The starting design was an antibody Fv directed at SPRY domain-containing protein 7 from Pancrustacea. Any effect on binding described here is a computational prediction rather than a measurement, and so is every structure.

Target sequence: MSTVSVFCCLRGCLDGFKFNSTVPHIPRENPIQLDTAFMGYEVVIVKGGQRVCGAGAALGNAPLVQSKSYFEVKVQQGGSWSIGLATRQTDLSLTKGGMDEFSWCLCSDHIIRHNKQELYKINISNGASGEIAGIQEGDVVGVSFDHIQLKFYVNGTEIDFGVTNVKGTVYPALYVDDGAILDIILDNFNYSPPSGFEKIMLEQSLL

Starting design, numbered sequentially along each chain: VH: EVKLVESGGDLVKPGGSLKLSCAASGFTFRRYFMSWVRQTPDKRLEWVATIFPVEDLTYYPDSVKGRFTISRDNAKNTLYLQIDSLKSEDTAIYFCARGRFGKGLDYWGQGTSVTVSS VL: DIVMTQSPATLSVTPGDRVSLSCRASQTVHKVVHWYQQKSHESPRLLIKFASESASGIPSRFSGSGSGSDFTLSINSVEPEDVGVYYCQNDRRGIFTFGGGTKLEIK

The two are predicted to dock like this:
Amino acid sequence: MSTVSVFCCLRGCLDGFKFNSTVPHIPRENPIQLDTAFMGYEVVIVKGGQRVCGAGAALGNAPLVQSKSYFEVKVQQGGSWSIGLATRQTDLSLTKGGMDEFSWCLCSDHIIRHNKQELYKINISNGASGEIAGIQEGDVVGVSFDHIQLKFYVNGTEIDFGVTNVKGTVYPALYVDDGAILDIILDNFNYSPPSGFEKIMLEQSLL
Amino acid sequence: EVKLVESGGDLVKPGGSLKLSCAASGFTFRRYFMSWVRQTPDKRLEWVATIFPVEDLTYYPDSVKGRFTISRDNAKNTLYLQIDSLKSEDTAIYFCARGRFGKGLDYWGQGTSVTVSS
Amino acid sequence: DIVMTQSPATLSVTPGDRVSLSCRASQTVHKVVHWYQQKSHESPRLLIKFASESASGIPSRFSGSGSGSDFTLSINSVEPEDVGVYYCQNDRRGIFTFGGGTKLEIK
């Protein structure tokens, strides 16, 4: 008897599901969540599609197609992690995001990466000056995308850098290793989104 | 230094029960999945249980499901295996081991011996 | 269920020989295969992880290769201390399957 307390279909979710490459219409009653069809071989998704652990990457099940999208990720447990956006061509076995041309991620070492390039290193203070004091367990990373810039937030505070030239159809992308546990937050946010930004919506829900 | 020390192995009769313990030190215990692997007298290695570091998610092979219960106490850095309804085929050396996904079982204890005999 | 099949069951060699130990999975396991060495009266020791990555402290004469369903552990020049049993293992999200082992003997 399997003891899998599964909020996803772990026993039936083998990597072969990716050959059903058409993304079916996502009904309004199905929540936007992490997609068990687009997760690495050693990735585990639990809590009804909200929590990821293991080693590798998981994508959200809805692309960021609206003009201004926002979501959050809570660092539930430390380790090695990356948070950002990726196309479905990203290598889901990678444990660090921004290491291929298909992903743009803030990493747990506080560097924003794309295609193996370090785009920006977050200024970490000792917390004395009001600068970001490093990203710790319990912190919430915000992500905003308006098709011009990808921006990151730590506990509601904007990181003063925007990633430009994000290309392709992008999805929320979470990468984990070394015991990291991340919770994706796709509604009921901990912090107010930037002005004009809203939660990720299904294409059919947009006016 | 990483250490894993098993205890609780014994000579028991069929149908009995036993609880094995594994004391862990030298690493952040709550960040690793932990497994029990047994070695039968013919030297085969057989995985018998895994417990994840979060939500205490557990897995078992069909051969032991319903009889074996893995658990952990992160405050005491201790892993457990409750073995019920013991059978002669459960005779083995039981190892605890720590792992990270995709990286194998990188530290093993010395094992504790369980013998099921009338 | 994945079955890991190792061959040969026993391999008798002379020191200095190059040897290869085979491990076959019953279905694709990508590169998530690990190799362990167990010497007499010892616990298993991780040699190779993720098909080809050496574990810490492992002599360079040990190497691994393969992907999909066919995997090989190679010992470039066998030493007397390499006597023992070698196990391959698939890891699927904390669910493990071991091969039956290959016993390496010096003769």

The light chain gripped the target's Met39 to Val44 stretch: Arg93 hydrogen-bonded to its backbone, while His30, Val32 and Arg92 surrounded target Tyr41. Heavy Phe52, Val54 and Phe101 covered a largely nonpolar strand surface that included target Val44, Cys53 and Ile181. Around it, heavy Arg30 and Arg31 formed salt bridges with target Glu137, heavy Glu55 with target Arg51, and heavy Arg100 with target Asp178. This design served as the current lead until a variant beat it.

## Step 1: heavy 30, 31 and 55

Following heavy Arg30Leu, Arg31Lys and Glu55Asp, the target was predicted to be bound worse than by the current lead. The two CDR-H1 arginines had touched target Gln77 and paired with Glu137, which leucine cannot do. The other edits kept their charges but changed their reach. No reliable pose emerged, and no single edit could be blamed.

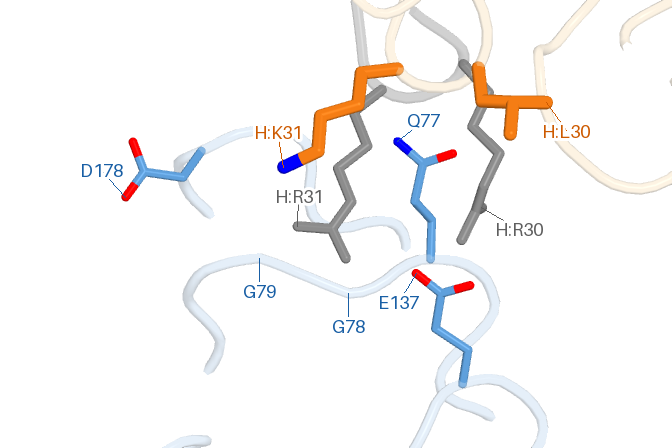
Heavy Arg31Lys and Arg30Leu near target Gln77 and Glu137, with old side chains gray, new ones orange and target residues blue. In every panel, a dashed line is a polar contact in that particular model; the text follows the consensus of the predictions, so the two can differ.

## Step 2: heavy 30 and 101, light 30

According to the prediction, the variant with heavy Arg30His, heavy Phe101Asn and light His30Ile bound far worse than the current lead. Its placement was uncertain. Phe101 in CDR-H3 had rested on target Val44 and Gly54, a surface probably ill suited to small, polar asparagine, though the contacts with target Glu137 and Tyr41 were also at stake.

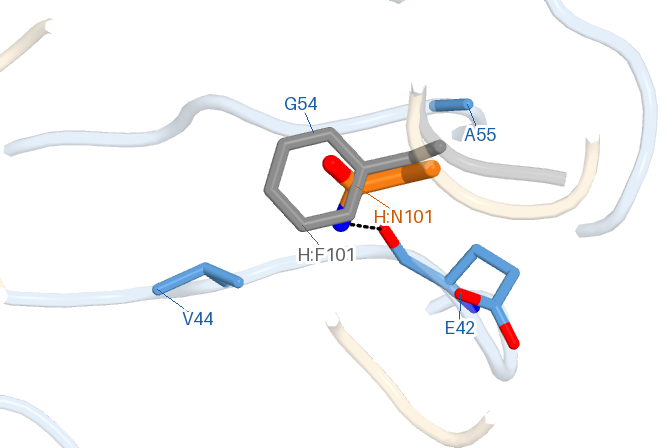
Heavy Phe101Asn beside target Val44, Gly54 and Ala55.

## Step 3: light 92, 93 and 94

With light Arg92Ala, Arg93Leu and Gly94Arg, predicted affinity decreased sharply. Both CDR-L3 arginines had hydrogen-bonded to the backbone around target Tyr41, which alanine and leucine side chains cannot do. Gly94 had made no lasting contact, and the model could not show whether its new arginine found one.

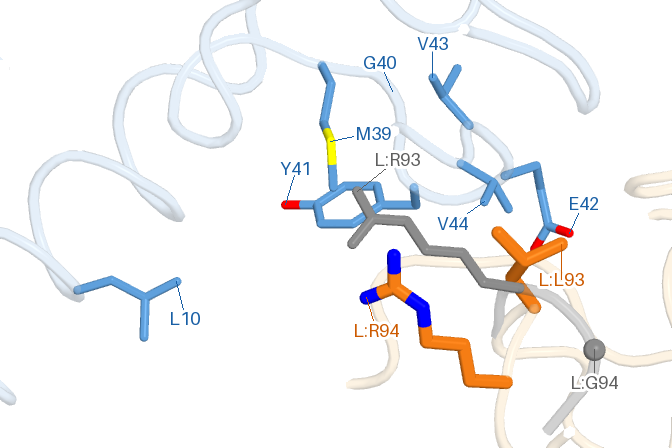
Light Arg93Leu and Gly94Arg along target Met39 to Val44.

## Step 4: heavy 30, 58 and 102

Introducing heavy Arg30Val, Thr58Asn and Gly102Leu greatly lowered predicted binding. Valine could not reproduce the polar bonds from Arg30 to target Gln77 and Glu137, and leucine added bulk where glycine had only grazed target Glu42. Thr58 had no stable contact. Without a dependable pose, the cause stayed open.

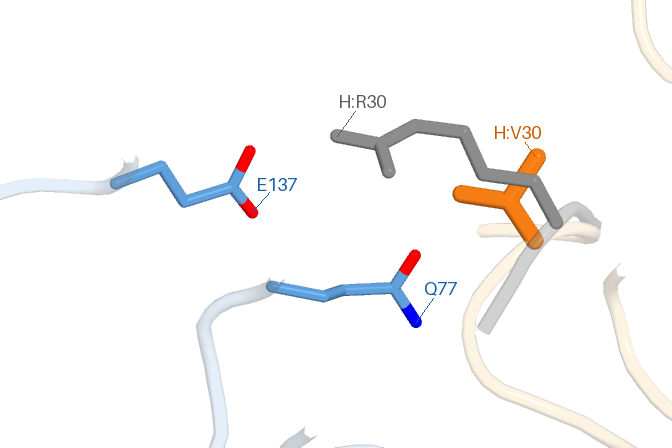
Heavy Arg30Val near target Gln77 and Glu137, with the variant laid onto the earlier pose.

## Step 5: heavy 31, 55 and 59

The edits were heavy Arg31Gln, Glu55Met and Tyr59Met, and the modelled hold on the target was looser. The first two removed the charges that had paired with target Glu137 and Arg51, while Tyr59 had made no consistent contact. Losing both pairs together may have mattered, but the variant had no clear placement to confirm it.

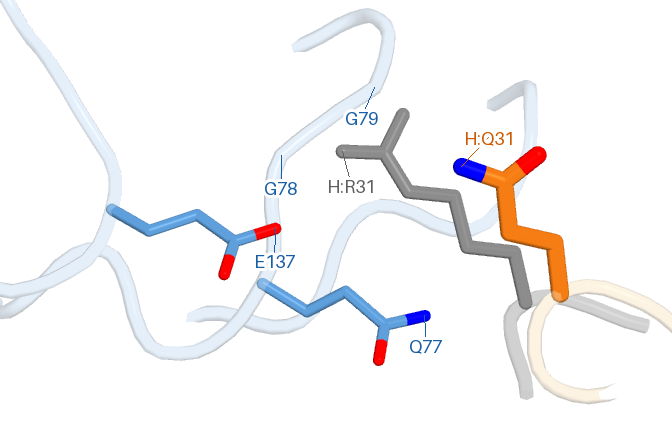
Heavy Arg31Gln near target Gln77, Gly78 and Glu137.

## Step 6: heavy 52 and 53, light 30

Following heavy Phe52Leu, heavy Pro53Asn and light His30Arg, the target was predicted to be bound better than by the current lead. In CDR-H2, Leu52 touched target Val44 more lightly than phenylalanine had, and Asn53 brushed target Gln77, Gly179 and Ile181, where proline had made no firm contact. In CDR-L1, Arg30 lay against target Tyr41 as histidine had, and arginine's flat, charged tip generally suits aromatic rings.

Light Arg92 gained a hydrogen bond to target Tyr41, while light Arg93 lost its bond to target Gly40 and its packing on Val43. No edit could be credited alone, and all three were carried forward.

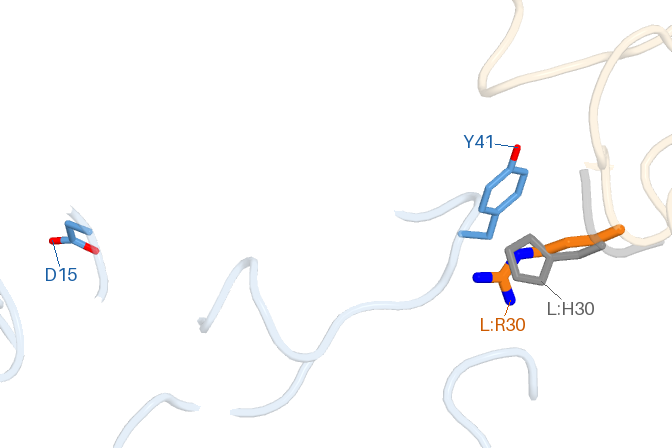
Light His30Arg with target Tyr41 and Asp15.

## Step 7: light 93

According to the prediction, the light Arg93Asn variant bound far worse than the current lead. Asparagine still lay against target Glu42 and Val44, but the hydrogen bonds to target Tyr41, Glu42 and Val43 disappeared. The pose shifted, and the heavy chain lost contacts too. Arginine's reach and hydrogen-bonding tip apparently anchored the whole Fv.

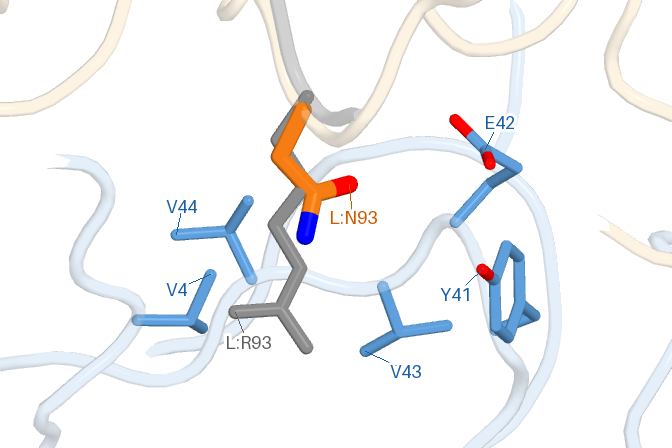
Light Arg93Asn beside target Tyr41 to Val44, with the old binder laid onto the new pose.

## Step 8: heavy 103

With heavy Lys103Tyr, predicted affinity stayed about the same. This CDR-H3 lysine had formed salt bridges with target Asp177 and Asp178, whereas tyrosine found no regular partner. The bridges seemed dispensable, perhaps because water competes well for such charges. The lead kept lysine.

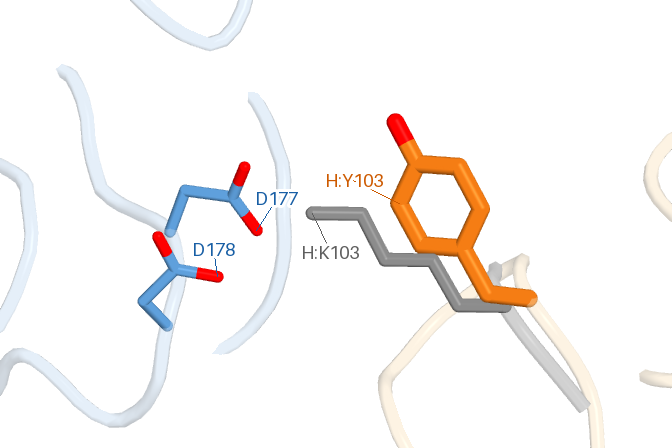
Heavy Lys103Tyr near target Asp177 and Asp178.

## Step 9: heavy 55

Introducing heavy Glu55Gln left predicted binding essentially intact. The neutral amide in CDR-H2 kept the contact with target Val46 but gave up the packing on Lys47 and the salt bridge with Arg51. Glutamate's bridge therefore appeared to add little overall. The lead was unchanged.

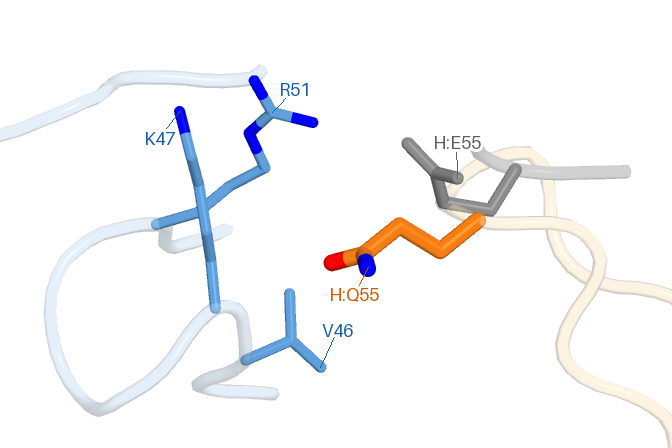
Heavy Glu55Gln near target Val46, Lys47 and Arg51.

## Step 10: heavy 55 and 102, light 30

The edits were heavy Glu55Gln, heavy Gly102Pro and light Arg30Phe, and the modelled hold was far looser. No trustworthy pose was found. Since Gln55 alone had been tolerated, suspicion fell on the other two: proline would restrict the CDR-H3 backbone near target Glu42, and phenylalanine removed the charge beside target Tyr41.

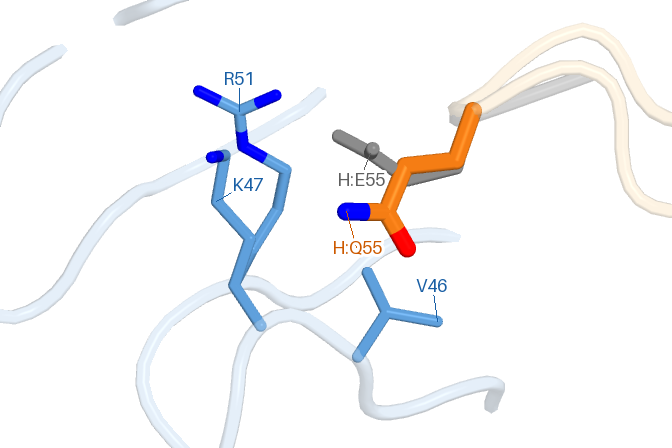
Heavy Glu55Gln near target Val46, Lys47 and Arg51, with the variant laid onto the earlier pose.

## Step 11: heavy 55

Following heavy Glu55Asp, the target was predicted to be bound better than by the current lead. Aspartate kept the salt bridge with target Arg51 while withdrawing from Val46 and Lys47. Light Arg93 regained its packing on target Val43, and heavy Arg31 lost its packing on target Gln77.

A shorter acid has less flexibility to surrender on binding, which may explain why it helped where glutamate had been no better than glutamine. The same edit had been part of step 1, but with different companions and an earlier lead. This time it was carried forward.

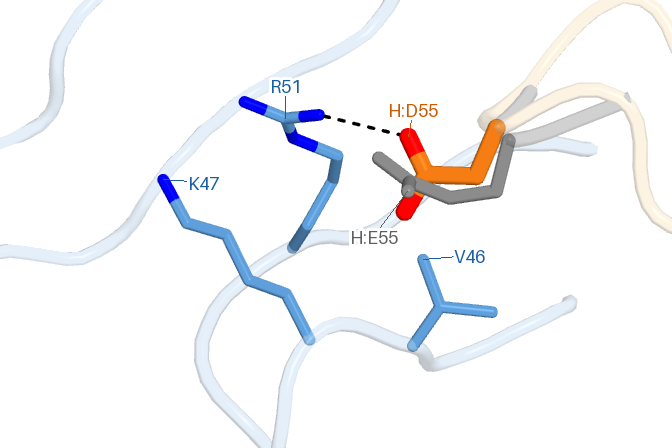
Heavy Glu55Asp with target Val46, Lys47 and Arg51.

## Step 12: heavy 102

According to the prediction, the heavy Gly102Glu variant bound far worse than the current lead. It could not be placed with confidence. Glycine had skimmed target Glu42, so a second acid might have been repelled. However, the leucine and proline variants had also fared badly, albeit with other edits, suggesting a broader need for glycine's small size or flexibility.

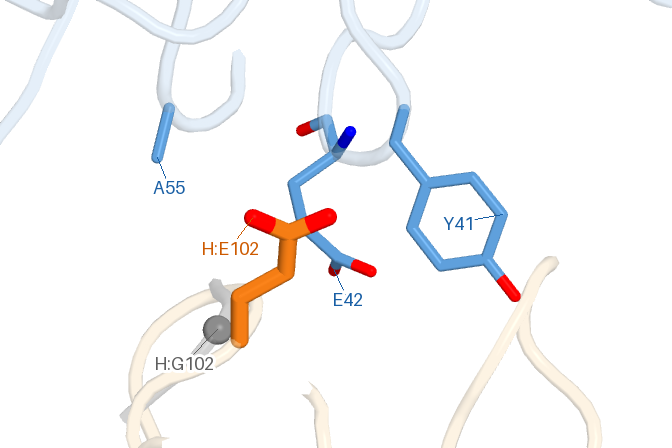
Heavy Gly102Glu near target Tyr41, Glu42 and Ala55, with the variant laid onto the earlier pose.

## Step 13: heavy 53

With heavy Asn53Arg, predicted affinity fell steeply. Asparagine had lightly touched target Cys53, Gln77, Gly179 and Ile181. Proline, also compact, had fitted earlier, so arginine was probably too large, although no settled pose was available to show a clash.

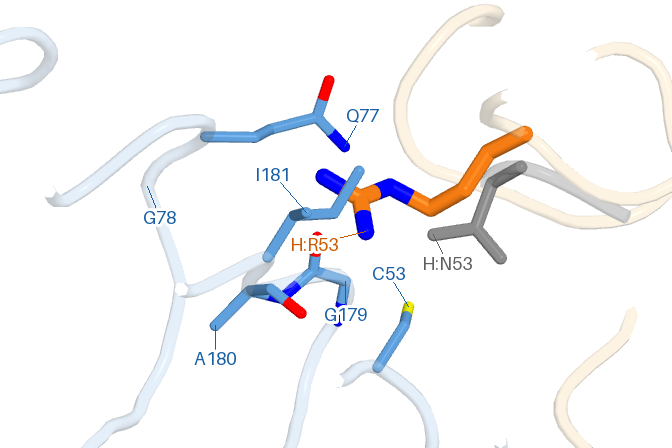
Heavy Asn53Arg near target Cys53, Gln77, Gly179 and Ile181, with the variant laid onto the earlier pose.

## Step 14: light 91

Introducing light Asp91Lys left predicted binding about where it was. In CDR-L3, it turned a like-charge pairing with target Glu42 into a salt bridge, and heavy Arg31 gained contact with target Gly179. But light Arg93 lost its backbone bond and packing with target Glu42, and heavy Arg100 its packing on target Asp178. Gains and losses plausibly cancelled, and the lead kept aspartate.

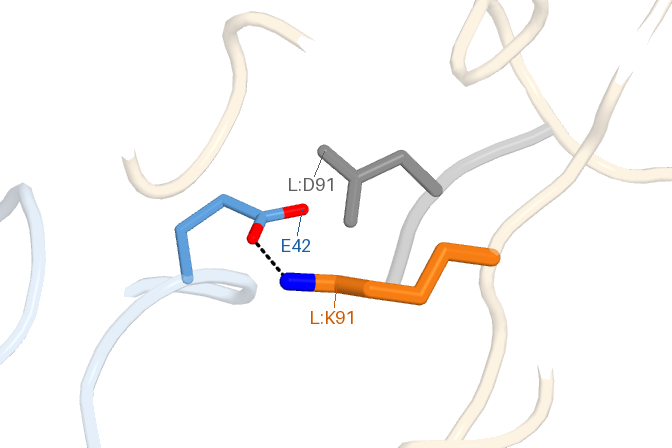
Light Asp91Lys beside target Glu42.

## Step 15: heavy 31 and 101, light 93

The edits were heavy Arg31Lys, heavy Phe101Ser and light Arg93Asp, and the modelled hold was much looser. The pose was unresolved. Arg31 had been making only faint contacts, so the likelier causes were losing the ring over target Val44, Gly54 and Ala55, and replacing the anchoring arginine with an acid beside target Glu42.

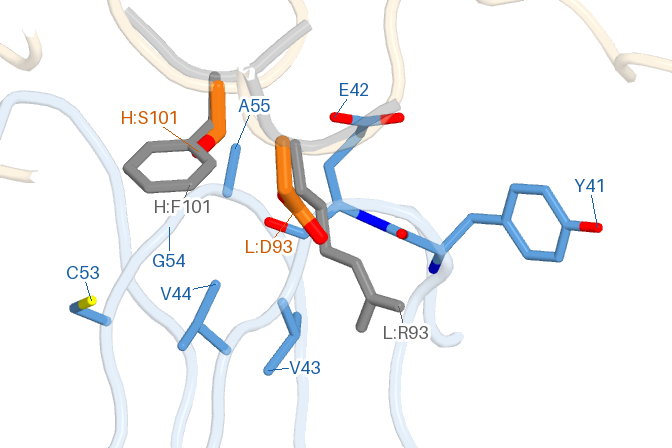
Light Arg93Asp and heavy Phe101Ser near target Glu42, Val44 and Gly54.

## Step 16: heavy 31, 54 and 55

Following heavy Arg31Gln, Val54Met and Asp55Gln, the target was predicted to be bound far worse than by the current lead. Gln31 remained marginal, and Gln55 lost the bridge to target Arg51. Met54 kept valine's contacts with target Arg51, Cys53 and Ile181 and added Val46. Heavy Phe101 reached target Glu42, while light Arg93 lost its packing on target Val43. These mixed changes did not fully explain so large a drop.

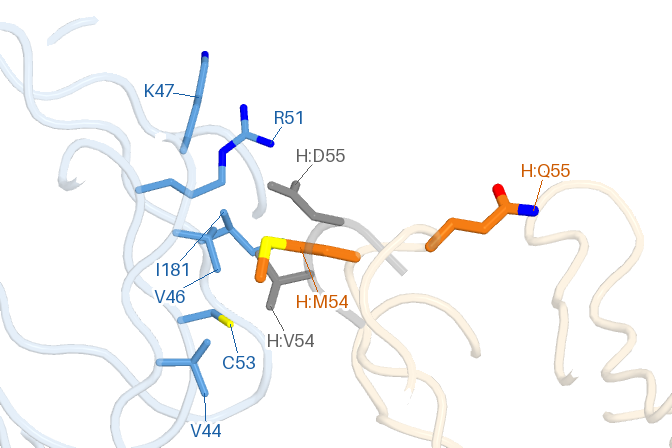
Heavy Val54Met and Asp55Gln near target Val46, Arg51, Cys53 and Ile181.

## What the predictions favor

The best design came from step 11 and carried heavy Phe52Leu, Pro53Asn and Glu55Asp with light His30Arg. Its interface was modelled confidently, and it was predicted to bind far better than the start.

Final design: VH: EVKLVESGGDLVKPGGSLKLSCAASGFTFRRYFMSWVRQTPDKRLEWVATILNVDDLTYYPDSVKGRFTISRDNAKNTLYLQIDSLKSEDTAIYFCARGRFGKGLDYWGQGTSVTVSS VL: DIVMTQSPATLSVTPGDRVSLSCRASQTVRKVVHWYQQKSHESPRLLIKFASESASGIPSRFSGSGSGSDFTLSINSVEPEDVGVYYCQNDRRGIFTFGGGTKLEIK

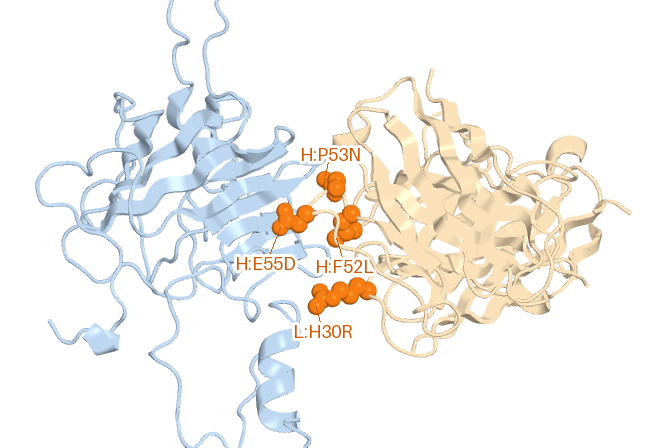
The final complex, with the target pale blue, the binder pale orange and side chains differing from the start as orange spheres.

Against this target, the predictions favor arginine at light 93 to hydrogen-bond along the backbone near target Val43, a short acid at heavy 55 facing target Arg51, a compact residue at heavy 53 and glycine at heavy 102.

With less certainty, because these positions changed only in groups, they favor arginines at light 30 and 92 around target Tyr41, and at heavy 30 against target Gln77 and Glu137. The same goes for nonpolar cover from heavy Leu52, Val54 and Phe101 over target Val44, Cys53 and Ile181.

They argue against shortening light 93, crowding heavy 53 or 102, and making heavy 101 small and polar. They also discourage chasing salt bridges for their own sake, since adding one at light 91 or removing those at heavy 103 made little computed difference.